# Designing a nanobody against a Pedobacter MmcQ-like protein

The target is an MmcQ-like protein from Pedobacter: MITAAWIESVCLDFEGVTEHPHFDKKAFKFKNRIFATLDFERGKLSIKLSEIDQSVFCDFQPEKIYRANGAWGKQGWTIFAFNTLKSAMLIDALTLGYVMISQNKNKLS

The starting nanobody, numbered sequentially along its chain: QVQLVETGGGLVQPGGSLRLSCTASGFTSSFRLMTWYRQAPGKQRELVAVILSRNGSTNYTDSVRGRFTISRDNTKNMVYLQMNSLKPEDTAVYYCNVAGNISWGQGTQVTVSS

This is the structural model for those sequences.
Amino acid sequence: MITAAWIESVCLDFEGVTEHPHFDKKAFKFKNRIFATLDFERGKLSIKLSEIDQSVFCDFQPEKIYRANGAWGKQGWTIFAFNTLKSAMLIDALTLGYVMISQNKNKLS
Amino acid sequence: QVQLVETGGGLVQPGGSLRLSCTASGFTSSFRLMTWYRQAPGKQRELVAVILSRNGSTNYTDSVRGRFTISRDNTKNMVYLQMNSLKPEDTAVYYCNVAGNISWGQGTQVTVSS
């Protein structure tokens, strides 16, 4: 069983990541950009992923991994109901979100 | 740029043991999380074990839990994988990695065969 505390520790073990309050959740930033938020109370982790990665994860376990509502989902925010997911999947998803925000193009979007 | 060198693989009989080593270099700040993955022929690469530097927490894929032990030398950014009670199903190329890095080393071949 994966706990929110474990996920918090994993996020902080990525180089350059800091933790910040974000409404009723915790946000994880790299280079001052949020790539993940963690809802301790509801047991949900949200990660900003590319469209392709979002589709892959959502297709793999749609009951546990799904797009955020509305425009957030279209921007790549993907919700993981993590307590029954495997640690390997969560580490892979977090890595992809982290790498995506670290690979800034010349265009800002 | 991160460089990863895996060593310690080889041919071993079922029930045998191997100890894999990984040296990670080419970075300027502390690494935190270190991993072992493996890839068998025709299969996707899968996470085997993870160790966090912040609190030393470990986790394992179910098929290796109780048989494999991940450990690290935080002062040298080295990670190890002690593999006991090896099975033919453990045959794969083993790769180490560090959090946030998507590049891979050449890996080390582990072959478990009678």

All structures and binding effects described here are computed predictions, not experimental findings.

## Candidate 1

Alanine in place of Leu33, in the binder's CDR1, gives a worse predicted binder. The leucine rests against target Val10 and Asp13, and its backbone hydrogen-bonds to Asp13. With alanine, no reliable binding pose emerges, perhaps because a methyl group covers too little of this helix. The starting sequence remains the template, the best design so far, on which the next candidate is built.

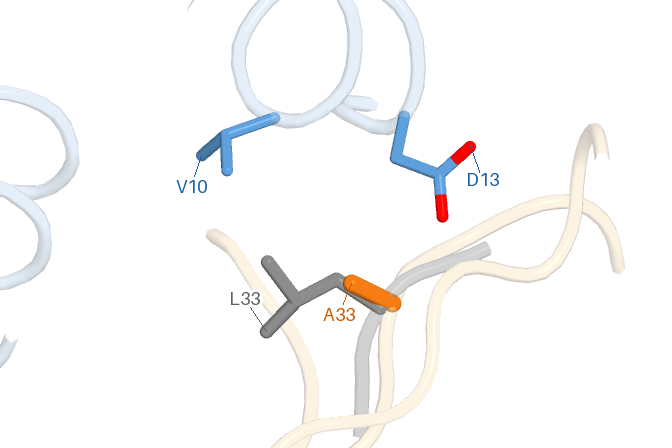
Alanine (orange) in place of binder Leu33 (gray), with target Val10 and Asp13 in blue. Dashes in these pictures mark polar contacts in a single prediction; the text follows the consensus of the predictions, so the two can differ.

## Candidate 2

The variant with alanine in place of Gly100, in CDR3, is predicted to associate less readily than the template. Glycine only grazes target Phe14, Thr95, Tyr98 and Val99, and the variant cannot be placed with confidence. The loop may need glycine's small size or backbone freedom, and Gly100 stays.

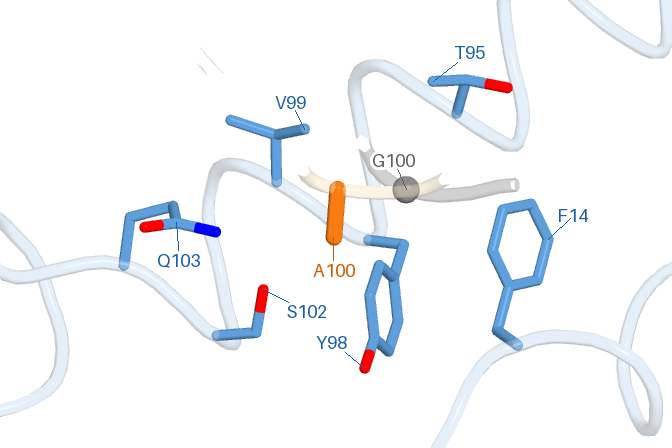
Alanine in place of Gly100, near target Phe14, Thr95, Tyr98 and Val99.

## Candidate 3

If valine is introduced in place of Leu52, in CDR2, predicted binding improves. Leucine contacts target Ser9 and Val10, whereas valine keeps only Ser9, and binder Ile102 loses its packing against target Val99. These losses do not explain the gain, though a shorter side chain may sit more comfortably against the helix. Val52 joins the template.

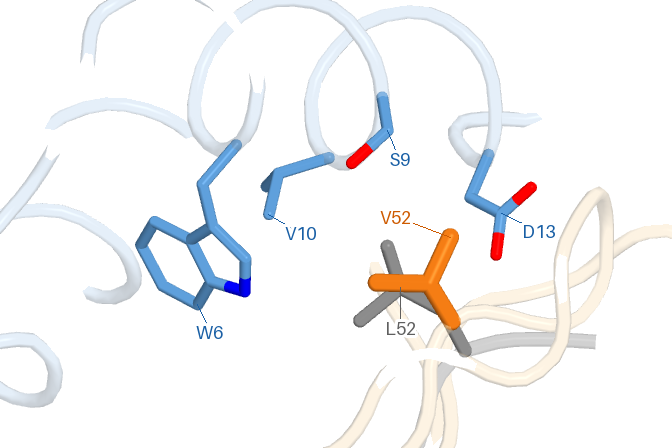
Valine in place of Leu52, with target Trp6, Ser9, Val10 and Asp13.

## Candidate 4

With aspartate in place of Asn55, in CDR2, predicted affinity moves sharply downward. Asparagine just brushes target Ser9, and the aspartate variant finds no convincing pose. The side chains are similar in size, so the added charge or lost amide donor may be unfavorable in this template, which keeps Asn55.

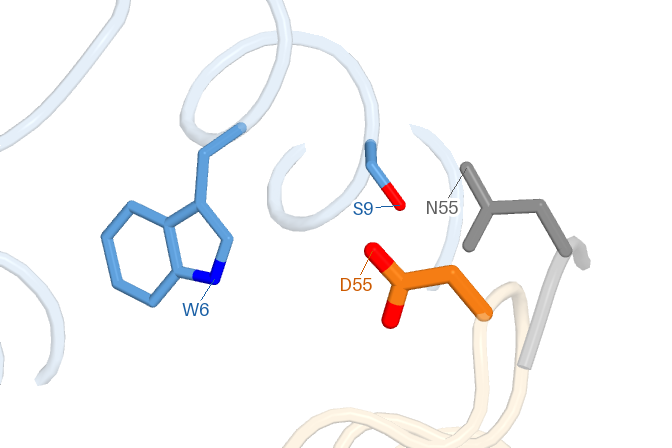
Aspartate in place of Asn55, beside target Trp6 and Ser9.

## Candidate 5

When it comes to histidine in place of Arg32, in CDR1, modelled binding gets much worse. In the template, arginine lies against target Glu15 and forms a salt bridge with it. Histidine is shorter and mostly neutral, so it probably cannot maintain that pairing, and the pose becomes uncertain. Arg32 is retained.

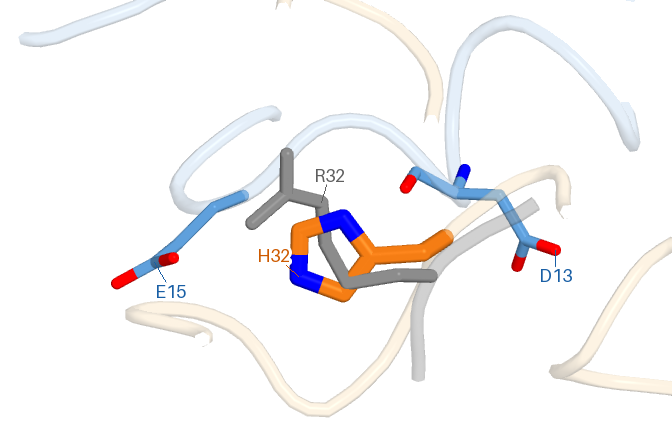
Histidine in place of Arg32, overlaid on the template's pose, with target Asp13 and Glu15.

## Candidate 6

As for serine in place of Ala99, in CDR3, the nanobody ends up binding far worse in the prediction. Alanine's methyl group meets target Phe14, while the serine variant has no dependable pose. A hydroxyl is plausibly a poor partner for that nonpolar side chain. The substitution is dropped.

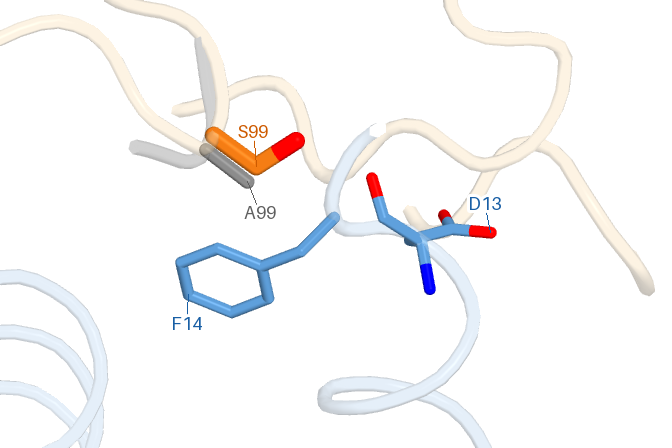
Serine in place of Ala99, overlaid on the template's pose, with target Asp13 and Phe14.

## Candidate 7

Leucine in place of Phe31, in CDR1, brings essentially no change in predicted binding. Both residues merely skim target Asp13, which suggests that the aromatic ring contributes little. A hydrogen bond appears between binder Ser57 and target Trp6 without evident benefit, and the template is unchanged.

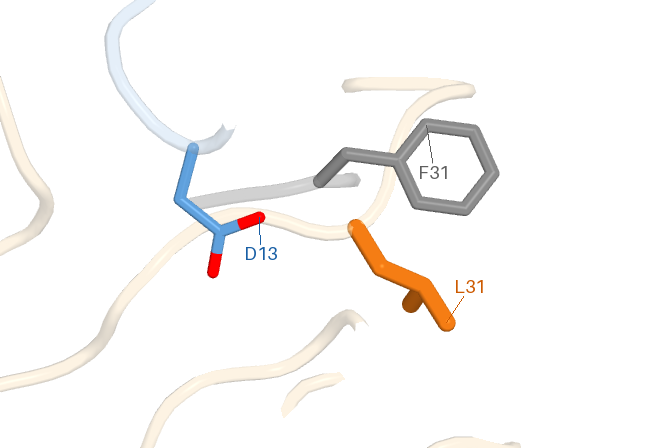
Leucine in place of Phe31, near target Asp13.

## Candidate 8

With lysine in place of Phe31, the binder is expected to associate more readily than the template. Lysine also scarcely reaches target Asp13, but binder Arg54 gains packing against target Ser9, and binder Ile102 regains target Val99. A positive charge may suit this acidic neighborhood, although the lysine forms no salt bridge. Lys31 is carried forward.

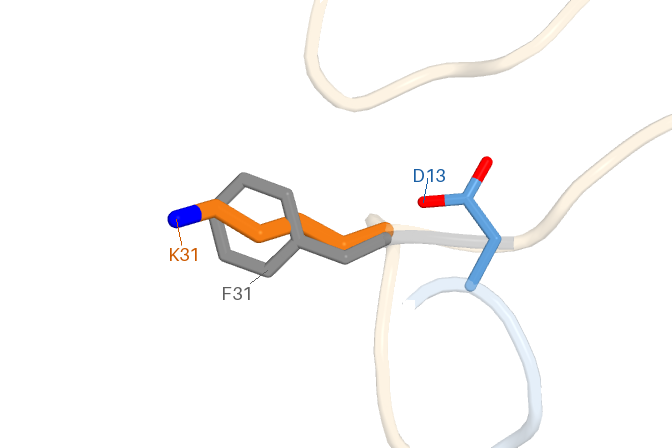
Lysine in place of Phe31, near target Asp13.

## Candidate 9

If tryptophan goes in place of Ile102, in CDR3, computed binding weakens. Either side chain contacts target Val99. Elsewhere, binder Arg32 gains a hydrogen bond to the backbone of target Asp13, while binder Leu33 loses its backbone-to-backbone bond with that residue and binder Arg54 leaves target Ser9. The bulky ring may shift how the whole nanobody sits. Ile102 stays.

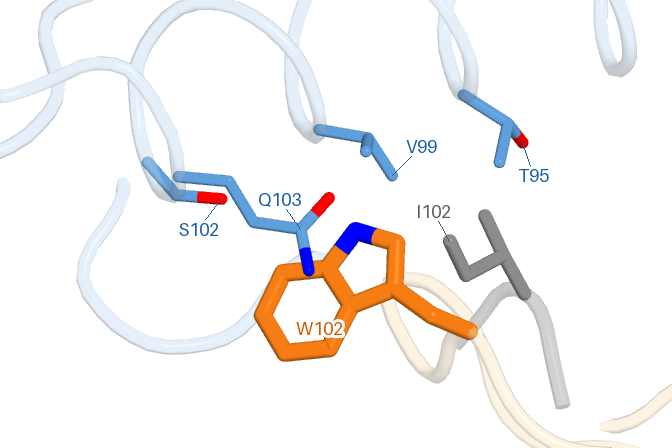
Tryptophan in place of Ile102, with target Thr95, Val99, Ser102 and Gln103.

## Candidate 10

With asparagine in place of Lys31, predicted affinity hardly moves. Contact with target Asp13 remains marginal. Binder Ser53 loses a hydrogen bond to Asp13, and binder Arg54 its packing against target Ser9, at no clear cost. Since a neutral residue does about as well, polarity may matter more here than charge. The template keeps Lys31.

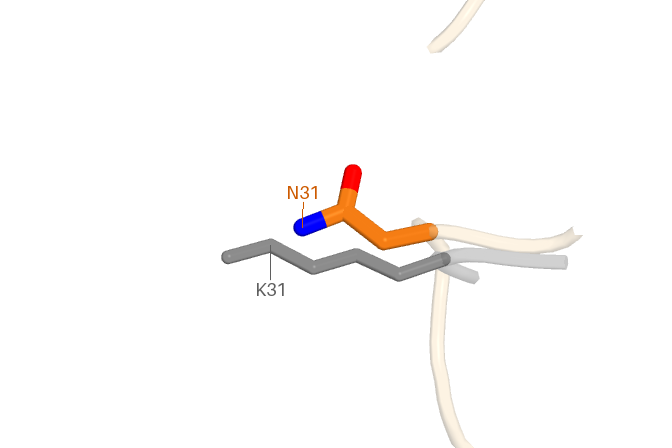
Asparagine in place of Lys31, with no target residue close enough to show.

## Candidate 11

Turning to tyrosine in place of Arg54, in CDR2, predicted binding gets much worse. Arginine lies along target Ser9 and Leu12, and the tyrosine variant lacks a trustworthy pose. Arg54 has no salt bridge in this template, so its long, flexible shape may matter as well as its charge. It is kept.

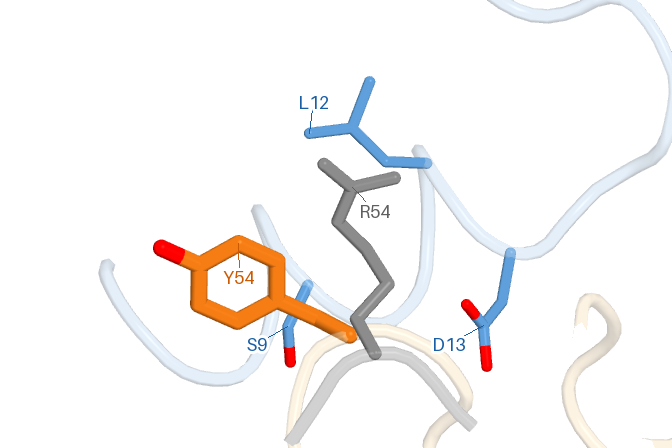
Tyrosine in place of Arg54, overlaid on the template's pose, with target Ser9, Leu12 and Asp13.

## Candidate 12

As for serine in place of Gly100, the design ends up a worse predicted binder. Serine packs against target Tyr98, which glycine only approaches. The added contact thus brings no net gain, consistent with a loop shape that depends on glycine. The template stands.

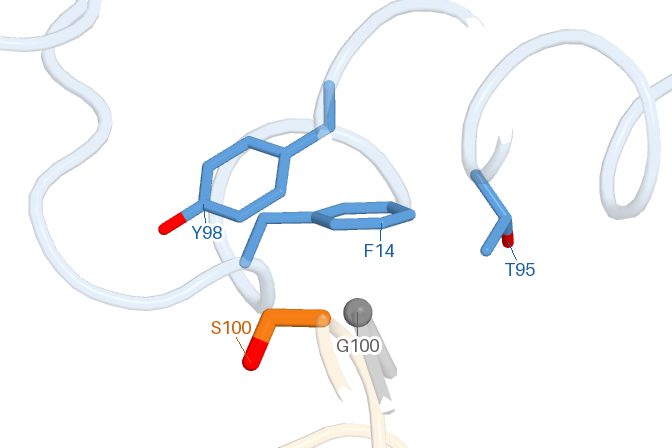
Serine in place of Gly100, with target Phe14, Thr95 and Tyr98.

## Candidate 13

Alanine in place of Leu33, now alongside Lys31 and Val52, gives a better predicted binder. Alanine retains packing and a backbone hydrogen bond with target Asp13, but gives up the backbone-to-backbone bond and the contact with target Val10. Binder Val52 now reaches Val10, binder Arg32 bonds to the Asp13 backbone, and binder Arg54 loses target Leu12.

The same substitution is unfavorable in candidate 1, so its effect depends on the surrounding sequence. Smaller residues at both 33 and 52 may let the loops settle together against the helix. Ala33 enters the template.

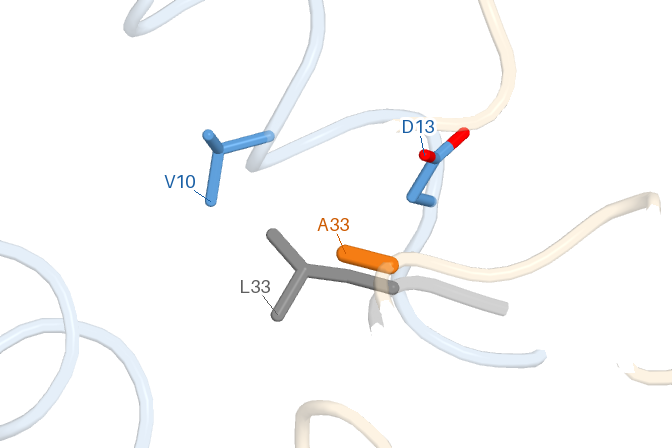
Alanine in place of Leu33, with target Val10 and Asp13.

## Candidate 14

The variant with isoleucine in place of Ala99 is predicted to associate more readily than the template. Isoleucine keeps the contact with target Phe14 and extends to Asp13, while binder Asn59 gains a hydrogen bond to target Ser87. Together with the serine result, this suggests that the site rewards nonpolar bulk. Ile99 is adopted.

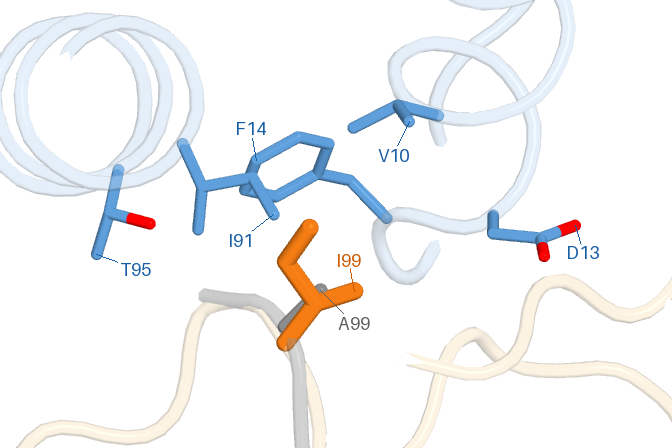
Isoleucine in place of Ala99, among target Val10, Asp13, Phe14, Ile91 and Thr95.

## Candidate 15

If aspartate is introduced in place of Asn55 on the current template, modelled binding improves. Asparagine has no persistent target contact here, whereas aspartate rests against Ser9. Binder Val52 also gains target Ser9, and binder Arg54 recovers target Leu12 and bonds through its backbone to target Asp13, although binder Ser53 loses a hydrogen bond to Asp13.

Since the steep predicted loss in candidate 4, the template has acquired Lys31, Ala33 and Ile99. Together they may position CDR2 to accept aspartate, but none can be credited alone. Asp55 is carried forward.

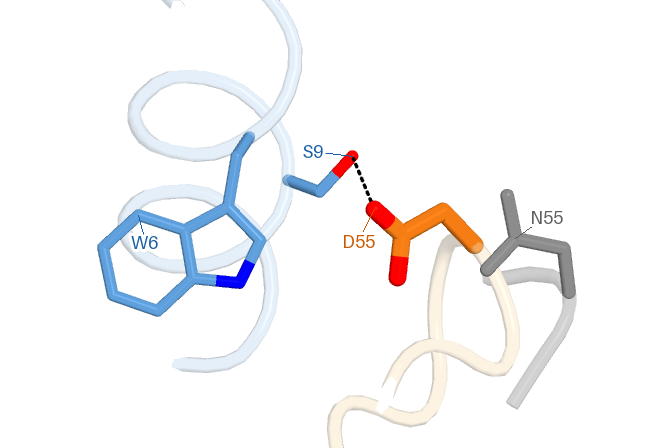
Aspartate in place of Asn55, beside target Trp6 and Ser9.

## Candidate 16

With glycine in place of Arg32, computed affinity falls steeply. Arginine now hydrogen-bonds to the backbone of target Asp13, packs against Phe14 and Glu15, and pairs its charge with Glu15. Glycine has no side chain to do this work, which probably explains why no reliable pose remains. Arg32 stays.

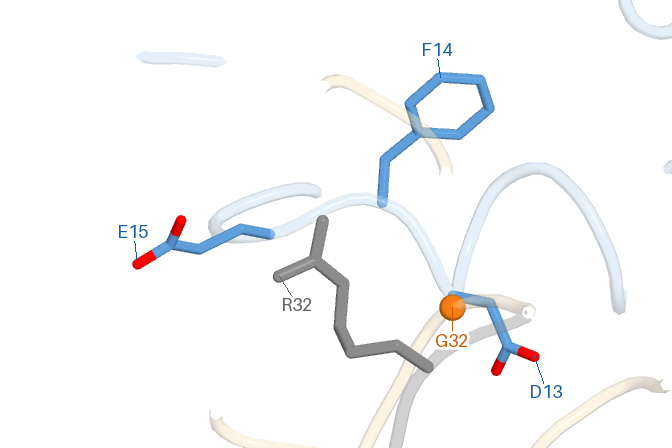
Glycine in place of Arg32, overlaid on the template's pose, with target Asp13, Phe14 and Glu15.

## Candidate 17

When it comes to phenylalanine in place of Val52, predicted binding gets far worse. Valine fits against target Ser9 and Val10, while the placement of the aromatic variant is uncertain. Given that valine also outperforms leucine, room against this helix seems limited. The template keeps Val52.

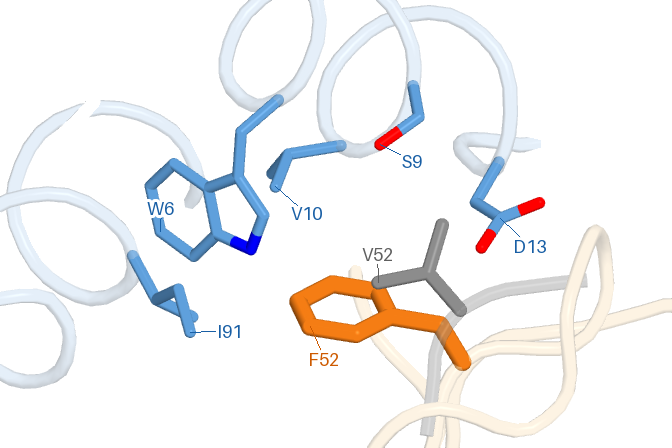
Phenylalanine in place of Val52, with target Trp6, Ser9, Val10, Asp13 and Ile91.

## Candidate 18

As for threonine in place of Gly100, the nanobody is expected to bind far worse. Glycine's glancing contacts with target Phe14, Thr95, Tyr98 and Val99 give way to a poorly defined complex. A branched side chain may crowd this spot or strain the loop, and the substitution is discarded.

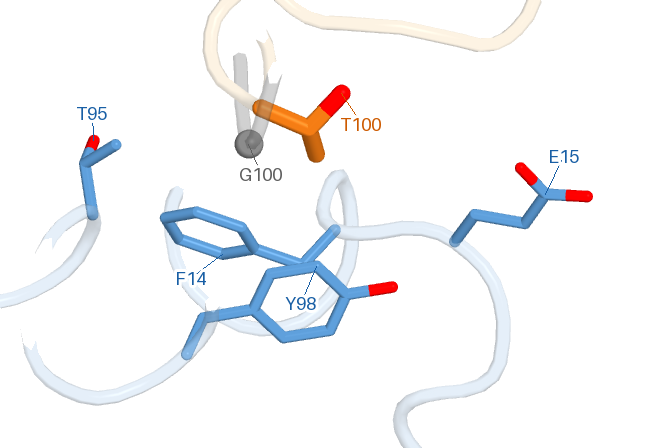
Threonine in place of Gly100, with target Phe14, Glu15, Thr95 and Tyr98.

## Candidate 19

Proline in place of Gly100 gives a far worse predicted binder. Where glycine sits lightly beside target Phe14 and the helix bearing Tyr98, proline yields no credible pose. Its ring restricts the backbone and removes the amide hydrogen, which again points to a need for glycine's freedom. Gly100 remains.

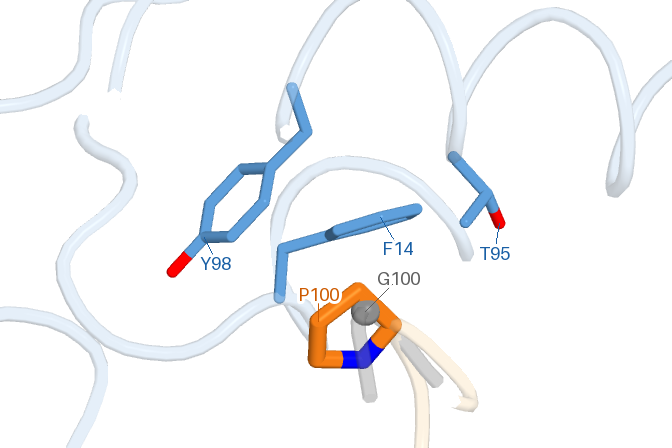
Proline in place of Gly100, with target Phe14, Thr95 and Tyr98.

## What the target wants from a binder

The best design overall is candidate 15: QVQLVETGGGLVQPGGSLRLSCTASGFTSSKRAMTWYRQAPGKQRELVAVIVSRDGSTNYTDSVRGRFTISRDNTKNMVYLQMNSLKPEDTAVYYCNVIGNISWGQGTQVTVSS

It carries Lys31, Ala33, Val52, Asp55 and Ile99, has a confidently modelled interface, and is predicted to bind far better than the starting nanobody.

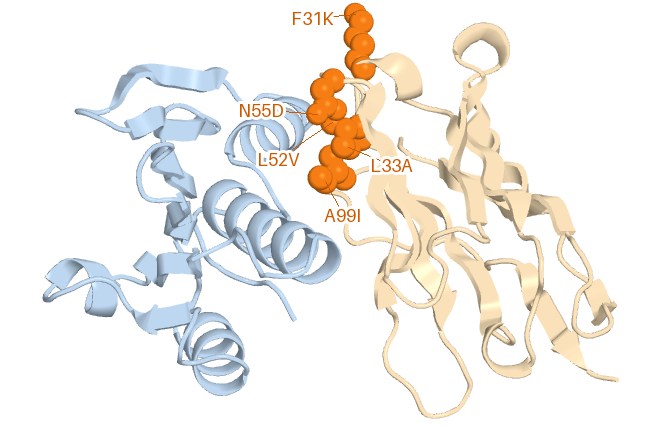
The final complex, with the target in pale blue, the binder in pale orange and the side chains that differ from the start as orange spheres.

The predictions favor a binder that grips the target from Ser9 to Glu15, where a helix runs into a loop. On the binder, arginine at 32 supplies the reach and charge to pair with target Glu15, and arginine at 54 lies along target Ser9 and Leu12. The backbones of binder residues 33, 53 and 54 hydrogen-bond to target Asp13.

Around these contacts, the predictions favor nonpolar side chains matched to the available room: compact valine at 52 against target Ser9 and Val10, isoleucine at 99 against target Phe14, and isoleucine at 102 against target Val99. Binder position 100 prefers glycine to every replacement tried, while peripheral position 31 suits a polar residue such as lysine or asparagine.

Further support comes from binder Tyr37, Leu47, Val50, Ser57, Asn59 and Asp62, which meet target Asp92, Ala88, Ile91, Trp6, Ser87 and Lys86, respectively. Their preferences are untested.

The predictions argue against aromatic replacements at binder positions 52, 54 and 102, serine at 99, and the loss of Arg32 or Gly100. Alanine at 33 and aspartate at 55 are favored only after other positions change, so a substitution that lowers predicted affinity on one template can be worth revisiting on another.